User: The target is translation initiation factor 1A from a Thermoprotei archaeon.

Target sequence: MVKQVPEEEKQELRLPSEWEVVGVVTKLLGYDRLEVKCADGHTRIARIPGRFKKKVWFREGDIVLVAPWDFQAKSKADVVWRYSRDEVRELDKMGMLKFLETR

Starting minibinder: QEKREAEPDLARFANYAIYLQNAAENTGSSEFADILREFQSLLKALKKADPAERRKVIRELRRVIKRWRALLRRLVQQ

Model: All structures here, and all verdicts on whether a mutation raises, lowers or preserves binding, come from computation rather than measurement.

User: The first trial changes binder Asn15 to Arg. The asparagine, in helix 1, hydrogen-bonds to target Asp40. What happens?

Model: The modelled interaction gets stronger, and this becomes the parent sequence. Arg15 forms a salt bridge with target Asp40, touches Val21 and hydrogen-bonds to the Glu18 backbone, while binder Arg12 gains a salt bridge to Glu18. Reach and positive charge probably suit this acidic patch, despite target Arg44 nearby.

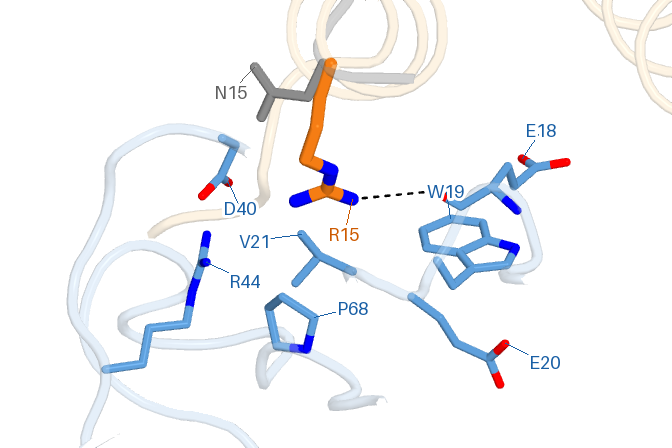
Asn15 to Arg near target Glu18, Val21, Asp40 and Arg44, with the old side chain gray, the new one orange and target residues blue. These views use one predicted model apiece and draw its polar contacts as dashes; the text follows the consensus of the predictions, so the two can differ.

User: What about Tyr16 to Asn? The tyrosine lies against target Pro16, Ser17 and Glu18 and hydrogen-bonds to the Pro16 backbone.

Model: Predicted binding is greatly reduced. Asparagine only grazes those residues and loses the hydrogen bond, so covering this target loop seems to take a large side chain.

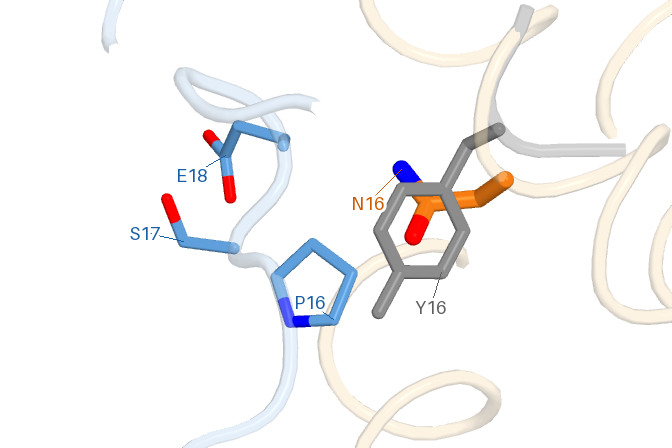
Tyr16 to Asn beside target Pro16, Ser17 and Glu18.

User: Next come Arg4 to Pro and Asn22 to Phe. Arg4, in a loop, has no lasting target contact; Asn22 touches target Lys98.

Model: The pair is predicted to be harmless but no help, so the parent sequence stays. Pro4 makes no steady contact either. Phe22 touches target Lys98 and Phe99, with no evident benefit from the added surface.

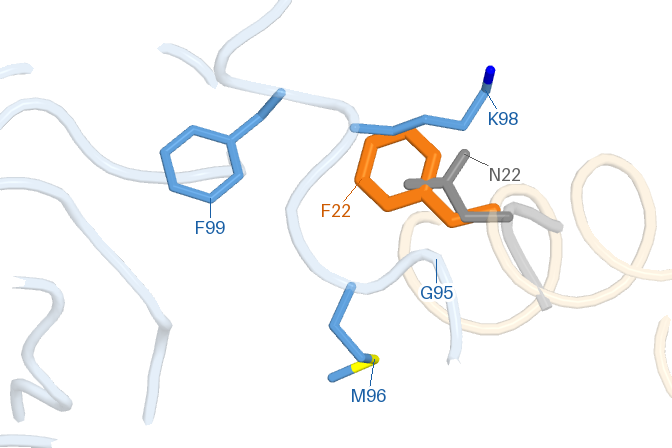
Asn22 to Phe near target Lys98 and Phe99.

User: And Val76 to Gln, in helix 3, where valine rests against target Glu90 and Met94?

Model: Predicted binding is essentially unchanged, and valine stays. Glutamine keeps both contacts and reaches target Leu13, suggesting that this spot accepts polar and nonpolar side chains alike.

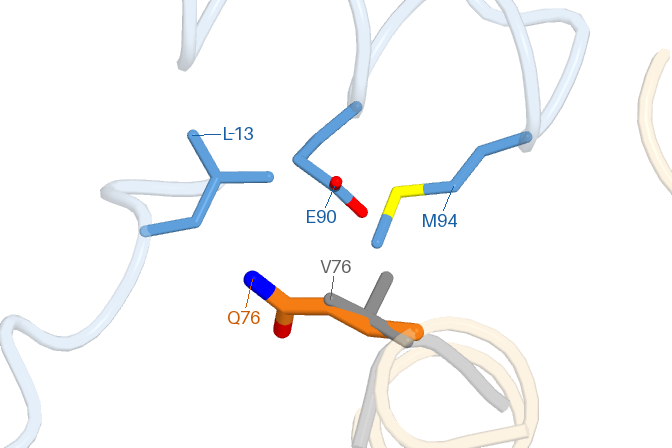
Val76 to Gln among target Leu13, Glu90 and Met94.

User: How does Arg12 to Lys fare? This helix 1 arginine lies against target Trp19 and forms a salt bridge with Glu18.

Model: The modelled interaction gets weaker. Lysine pairs with target Asp70 instead, leaving Glu18 and Trp19, and binder Arg15 loses its backbone hydrogen bond. Arginine's broad, flat tip may matter here beyond its charge.

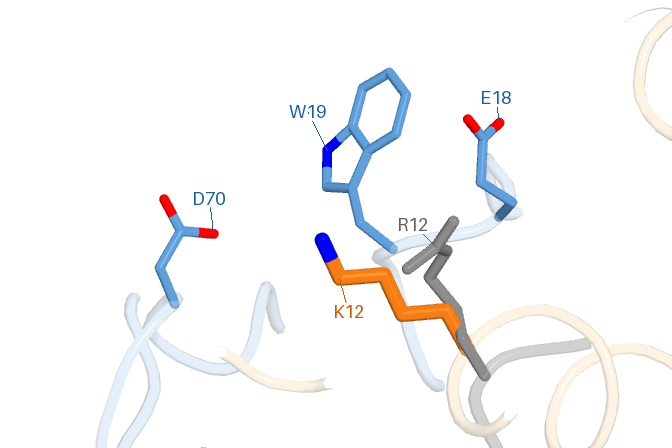
Arg12 to Lys near target Glu18, Trp19 and Asp70.

User: Now Tyr19 to Gly with Arg73 to His. Tyr19 touches target Pro16, Val22 and Met96 and hydrogen-bonds to the Val22 backbone. Arg73 contacts target Leu15, the Leu13 backbone and, through a salt bridge, Glu12.

Model: This is expected to be a far weaker binder. No reliable placement on the target emerges, so the new contacts are unknown. Glycine removes a ring and tends to loosen helices, while histidine is shorter and mostly uncharged; either could be responsible.

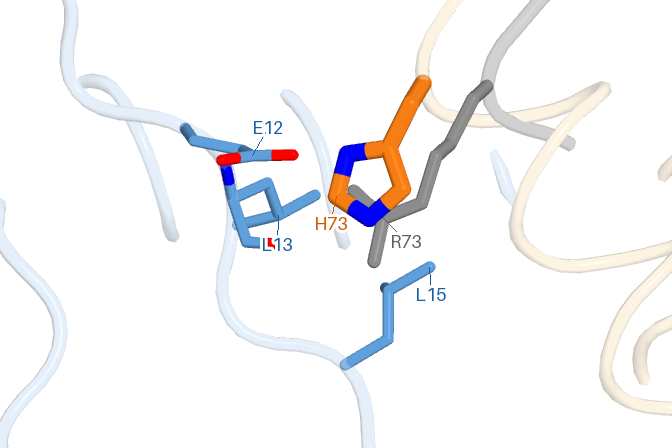
Arg73 to His with target Glu12, Leu13 and Leu15.

User: What does Glu5 to Gln do? This loop residue only brushes target Gln72.

Model: Predicted binding holds steady, and the mutation is not kept. Glutamine faintly touches target Asp70 and Phe71, so the position appears peripheral.

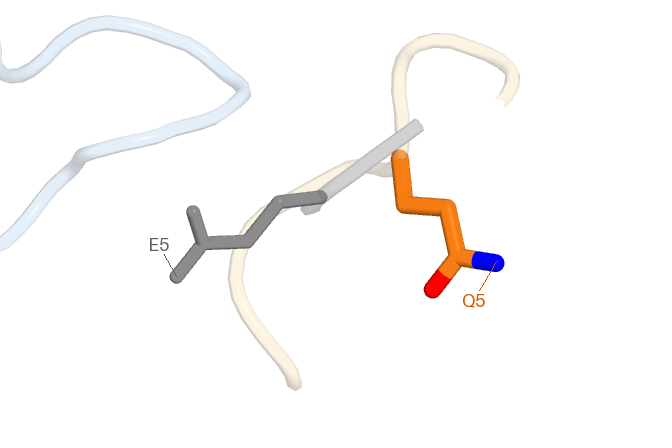
Glu5 to Gln, with the old binder laid onto the new pose and no target residue close enough to draw.

User: Take Arg4 to Trp with Arg15 to Lys. Arg4 has no steady partner, while Arg15 engages target Asp40, Val21 and the Glu18 backbone.

Model: Together they are predicted to be very harmful. Trp4 finds no partner. Lys15 touches target Asp40 and hydrogen-bonds to His42, but loses the salt bridge, Val21 and Glu18 while staying near positive Arg44. That makes lysine the likelier cause, though it is not tested alone.

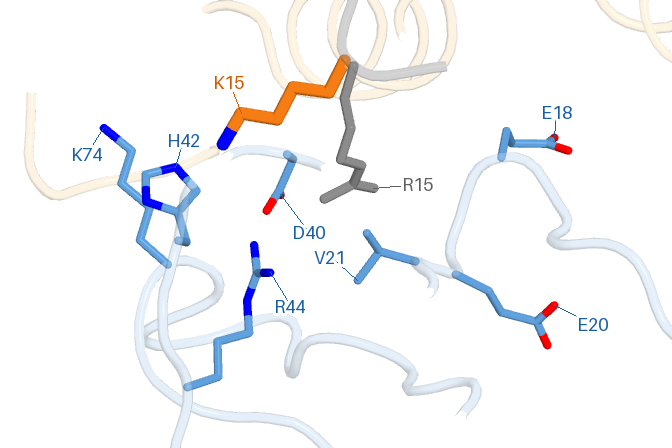
Arg15 to Lys near target Glu18, Asp40, His42 and Arg44.

User: What about Arg62 to Glu? This helix 3 arginine forms a salt bridge with target Glu18.

Model: The modelled interaction gets much weaker. Two negative charges now sit close together, and binder Arg12 also loses its salt bridge to Glu18. Repulsion probably unsettles the whole charged cluster.

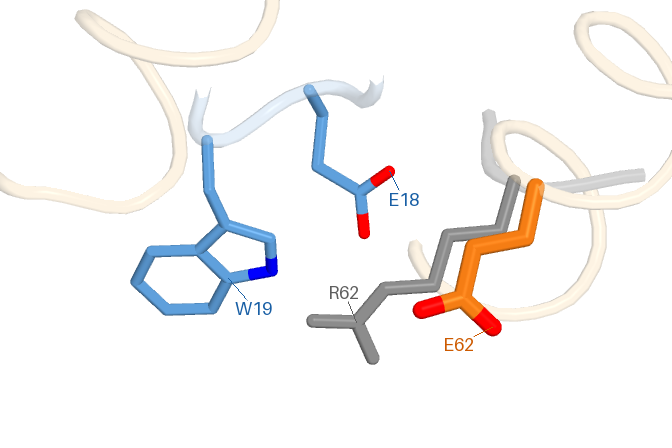
Arg62 to Glu beside target Glu18 and Trp19.

User: Suppose Arg12 to Lys comes with Val76 to Tyr. Arg12 contacts target Glu18 and Trp19, and Val76 contacts Glu90 and Met94.

Model: Predicted binding is reduced. Tyr76 lies against target Lys93 and Met94 and hydrogen-bonds to the Lys93 backbone, but Lys12 hardly reaches Glu18. The lysine is unfavorable alone too, and tyrosine evidently does not make up for it.

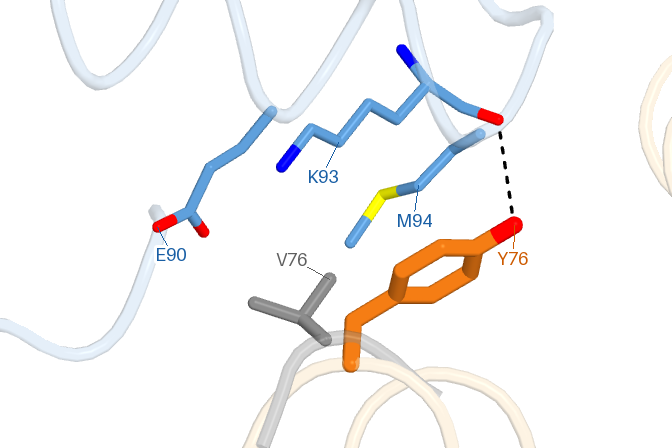
Val76 to Tyr near target Glu90, Lys93 and Met94.

User: And Ile18 to Ala, in helix 1, where isoleucine leans on target Asp40?

Model: A much weaker binder is expected. Alanine makes no lasting target contact. One lost contact hardly explains so large an effect; isoleucine may also shield Asp40's pairing with binder Arg15 or support the binder's fold.

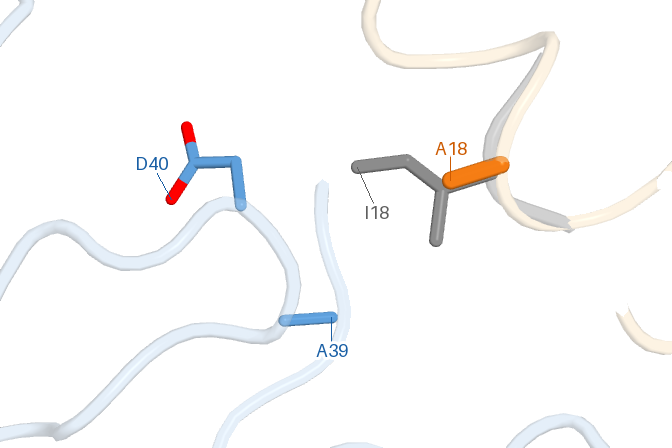
Ile18 to Ala beside target Ala39 and Asp40.

User: Next are Glu7 to Lys and Arg62 to Lys. Glu7, in a loop, grazes target Asp70 and Ala73, and Arg62 pairs with target Glu18.

Model: Predicted binding falls sharply. Lys7 has no steady contact. Lys62 keeps the salt bridge, but binder Arg12 loses its own to Glu18. Arginine at 62 may help organize that cluster, although the two mutations cannot be separated here.

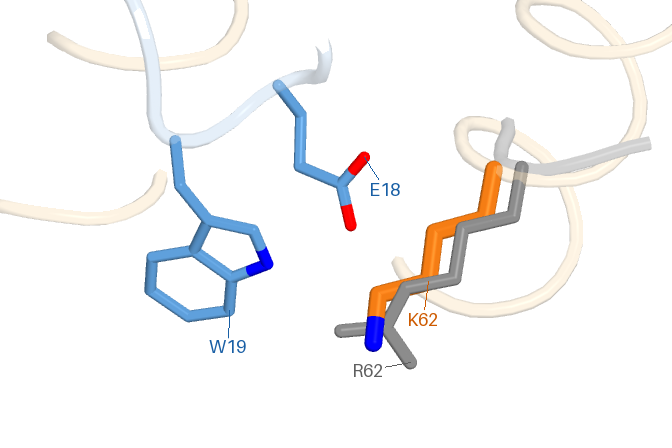
Arg62 to Lys near target Glu18 and Trp19.

User: How about Tyr19 to Phe with Asn26 to Thr, both in helix 1? Tyr19 sits among target Pro16, Val22 and Met96, hydrogen-bonding to the Val22 backbone. Asn26 touches target Gly95 and hydrogen-bonds to the Lys93 backbone.

Model: Predicted binding is improved, and both enter the parent sequence. Those two hydrogen bonds go, as does the one from binder Arg15 to Glu18. However, Phe19 adds target Val21 and Ala39 to its contacts, Thr26 meets Met94 and Gly95, and binder Glu25 gains a salt bridge to Lys98. This largely nonpolar surface may reward close packing over hydrogen bonds, but neither mutation can take the credit alone.

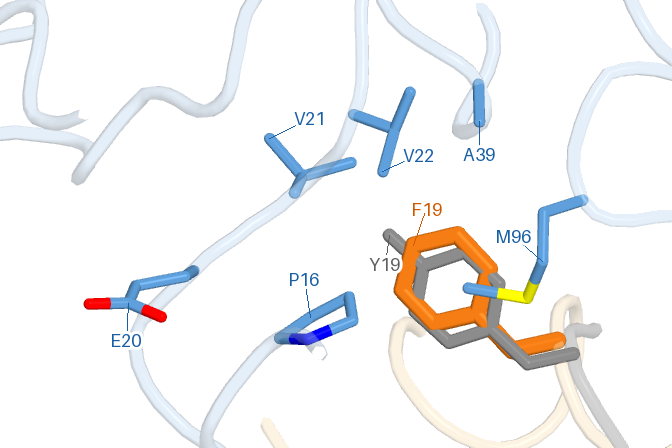
Tyr19 to Phe among target Pro16, Val21, Val22, Ala39 and Met96.

User: Then Glu7 to Gln with Arg62 to Lys? Glu7 now rests on target Ala73, and Arg62 still pairs with target Glu18.

Model: The combination is predicted to be very harmful. Gln7 loses its contact, Lys62 scarcely meets Glu18, and binder Arg12 again loses its salt bridge. Lys62 is common to two large drops, which points toward it, though Glu7 changes both times.

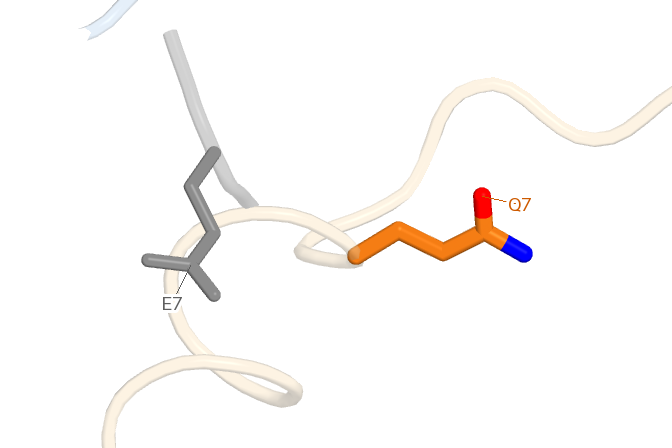
Glu7 to Gln, with the old binder laid onto the new pose and no target residue near enough to show.

User: What about Glu7 to Arg with Leu72 to Val? Glu7 touches target Ala73, and Leu72, in helix 3, lies against target Leu15 and Met94.

Model: This is expected to be a stronger binder, and it becomes the parent sequence. Arg7 has no steady contact, while Val72 keeps both partners. Binder Phe32 now reaches target Met94, and Arg15 regains its hydrogen bond to the Glu18 backbone. The smaller valine may let the helices settle closer, though either mutation could contribute. Glu7 appears dispensable, adding to the suspicion on Lys62 earlier.

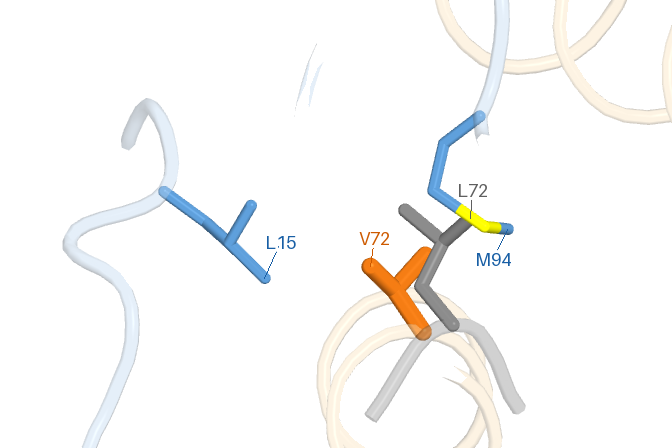
Leu72 to Val beside target Leu15 and Met94.

User: Consider Arg15 to Leu with Arg62 to Asn. Arg15 touches target Val21, Asp40, Pro68 and the Glu18 backbone; Arg62 forms its salt bridge with Glu18.

Model: The modelled interaction gets far weaker. Leu15 retains only Val21 and Asp40, and Asn62 touches Glu18 without a salt bridge. Binder Arg12 loses its bridge too, and binder Ile18 and Phe19 each lose a contact. Removing two positive charges from an acidic region is a plausible cause.

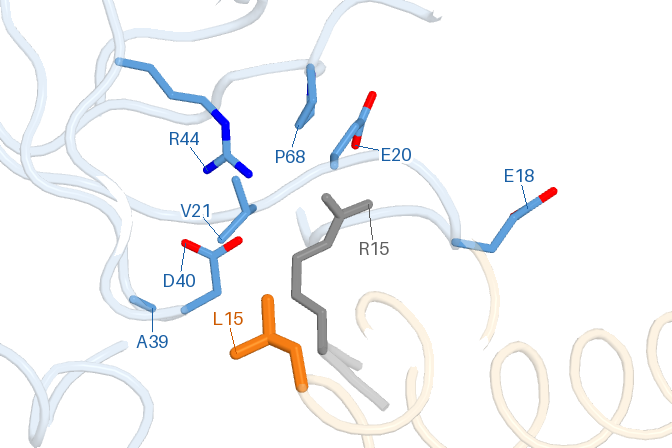
Arg15 to Leu near target Glu18, Val21, Asp40 and Pro68.

User: And Asn22 to Ala, where asparagine contacts target Gly95 and Lys98?

Model: Predicted binding is about the same, so asparagine stays. Alanine keeps only Gly95. Together with the earlier phenylalanine, this suggests that size matters little here.

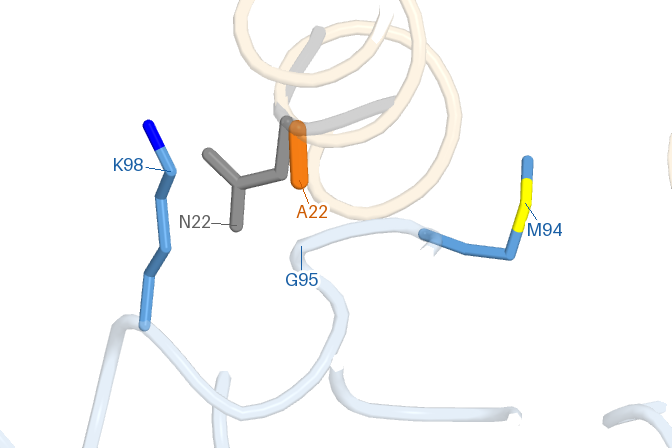
Asn22 to Ala near target Met94, Gly95 and Lys98.

User: What does Gln21 to Arg do? This helix 1 glutamine has no lasting contact with the target.

Model: It is predicted to be harmless, without earning a place in the parent sequence. Arginine finds no partner either, so added positive charge seems to do little away from the interface.

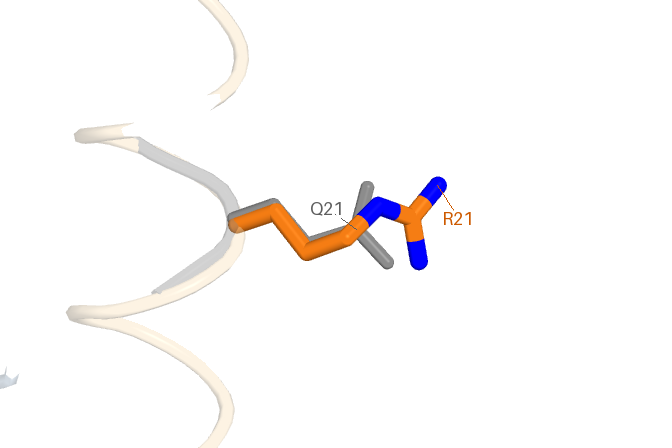
Gln21 to Arg, with no target residue within drawing range.

User: How about Leu75 to Tyr, in helix 3, where leucine just grazes target Met94?

Model: Predicted binding is effectively unchanged, and leucine stays. Tyrosine makes fuller contact with Met94, and binder Asn22 gains a hydrogen bond to the target's Gly95 backbone. These additions may be too peripheral to matter.

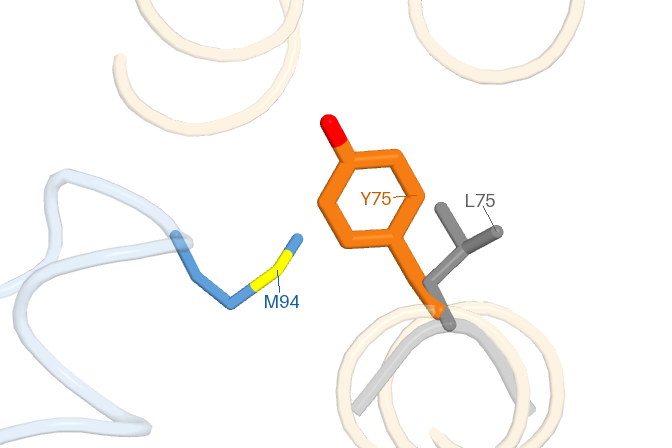
Leu75 to Tyr beside target Met94.

User: Which design is best overall, and what does this target want from a binder?

Model: The best carries Glu7 to Arg, Asn15 to Arg, Tyr19 to Phe, Asn26 to Thr and Leu72 to Val. Its predicted binding is far better than the starting design's, with a confidently modelled interface.

Final sequence: QEKREARPDLARFARYAIFLQNAAETTGSSEFADILREFQSLLKALKKADPAERRKVIRELRRVIKRWRALVRRLVQQ

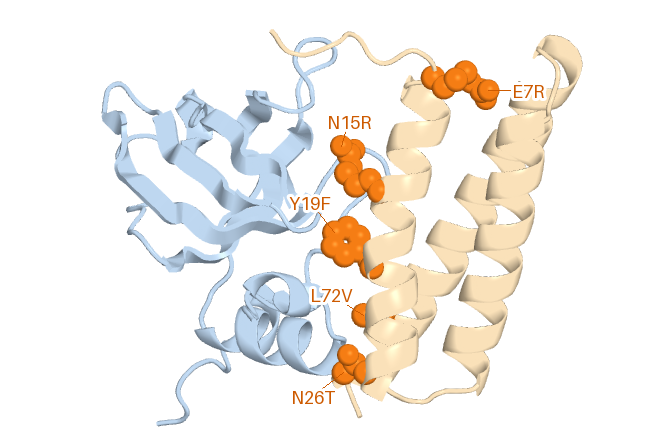
The whole final complex, with the target pale blue, the binder pale orange and side chains that differ from the start as orange spheres.

The predictions favor arginine at binder positions 12, 15 and 62, around target Glu18 and Asp40. They also favor a large side chain such as Tyr16 over the target's Pro16 to Glu18 loop, and the bulk of Ile18 against Asp40.

On the nonpolar surface, the favored design places Phe19 among target Pro16, Val21, Val22 and Met96, with compact Thr26 and Val72 near Met94, though these arrive in paired mutations. Binder Trp68 covers target Met96, while Arg69 and Arg73 hydrogen-bond to the target backbone from Leu13 to Pro16; none of these three is tested alone. Binder positions 5, 21, 22, 75 and 76 appear tolerant, and extra contacts there bring no predicted gain.

The predictions argue against a negative charge facing target Glu18, against shrinking binder Tyr16 or Ile18, and against replacing Phe19's ring and Arg73 together. They also discourage treating lysine as a substitute for arginine, clearly at position 12 and probably at 15 and 62.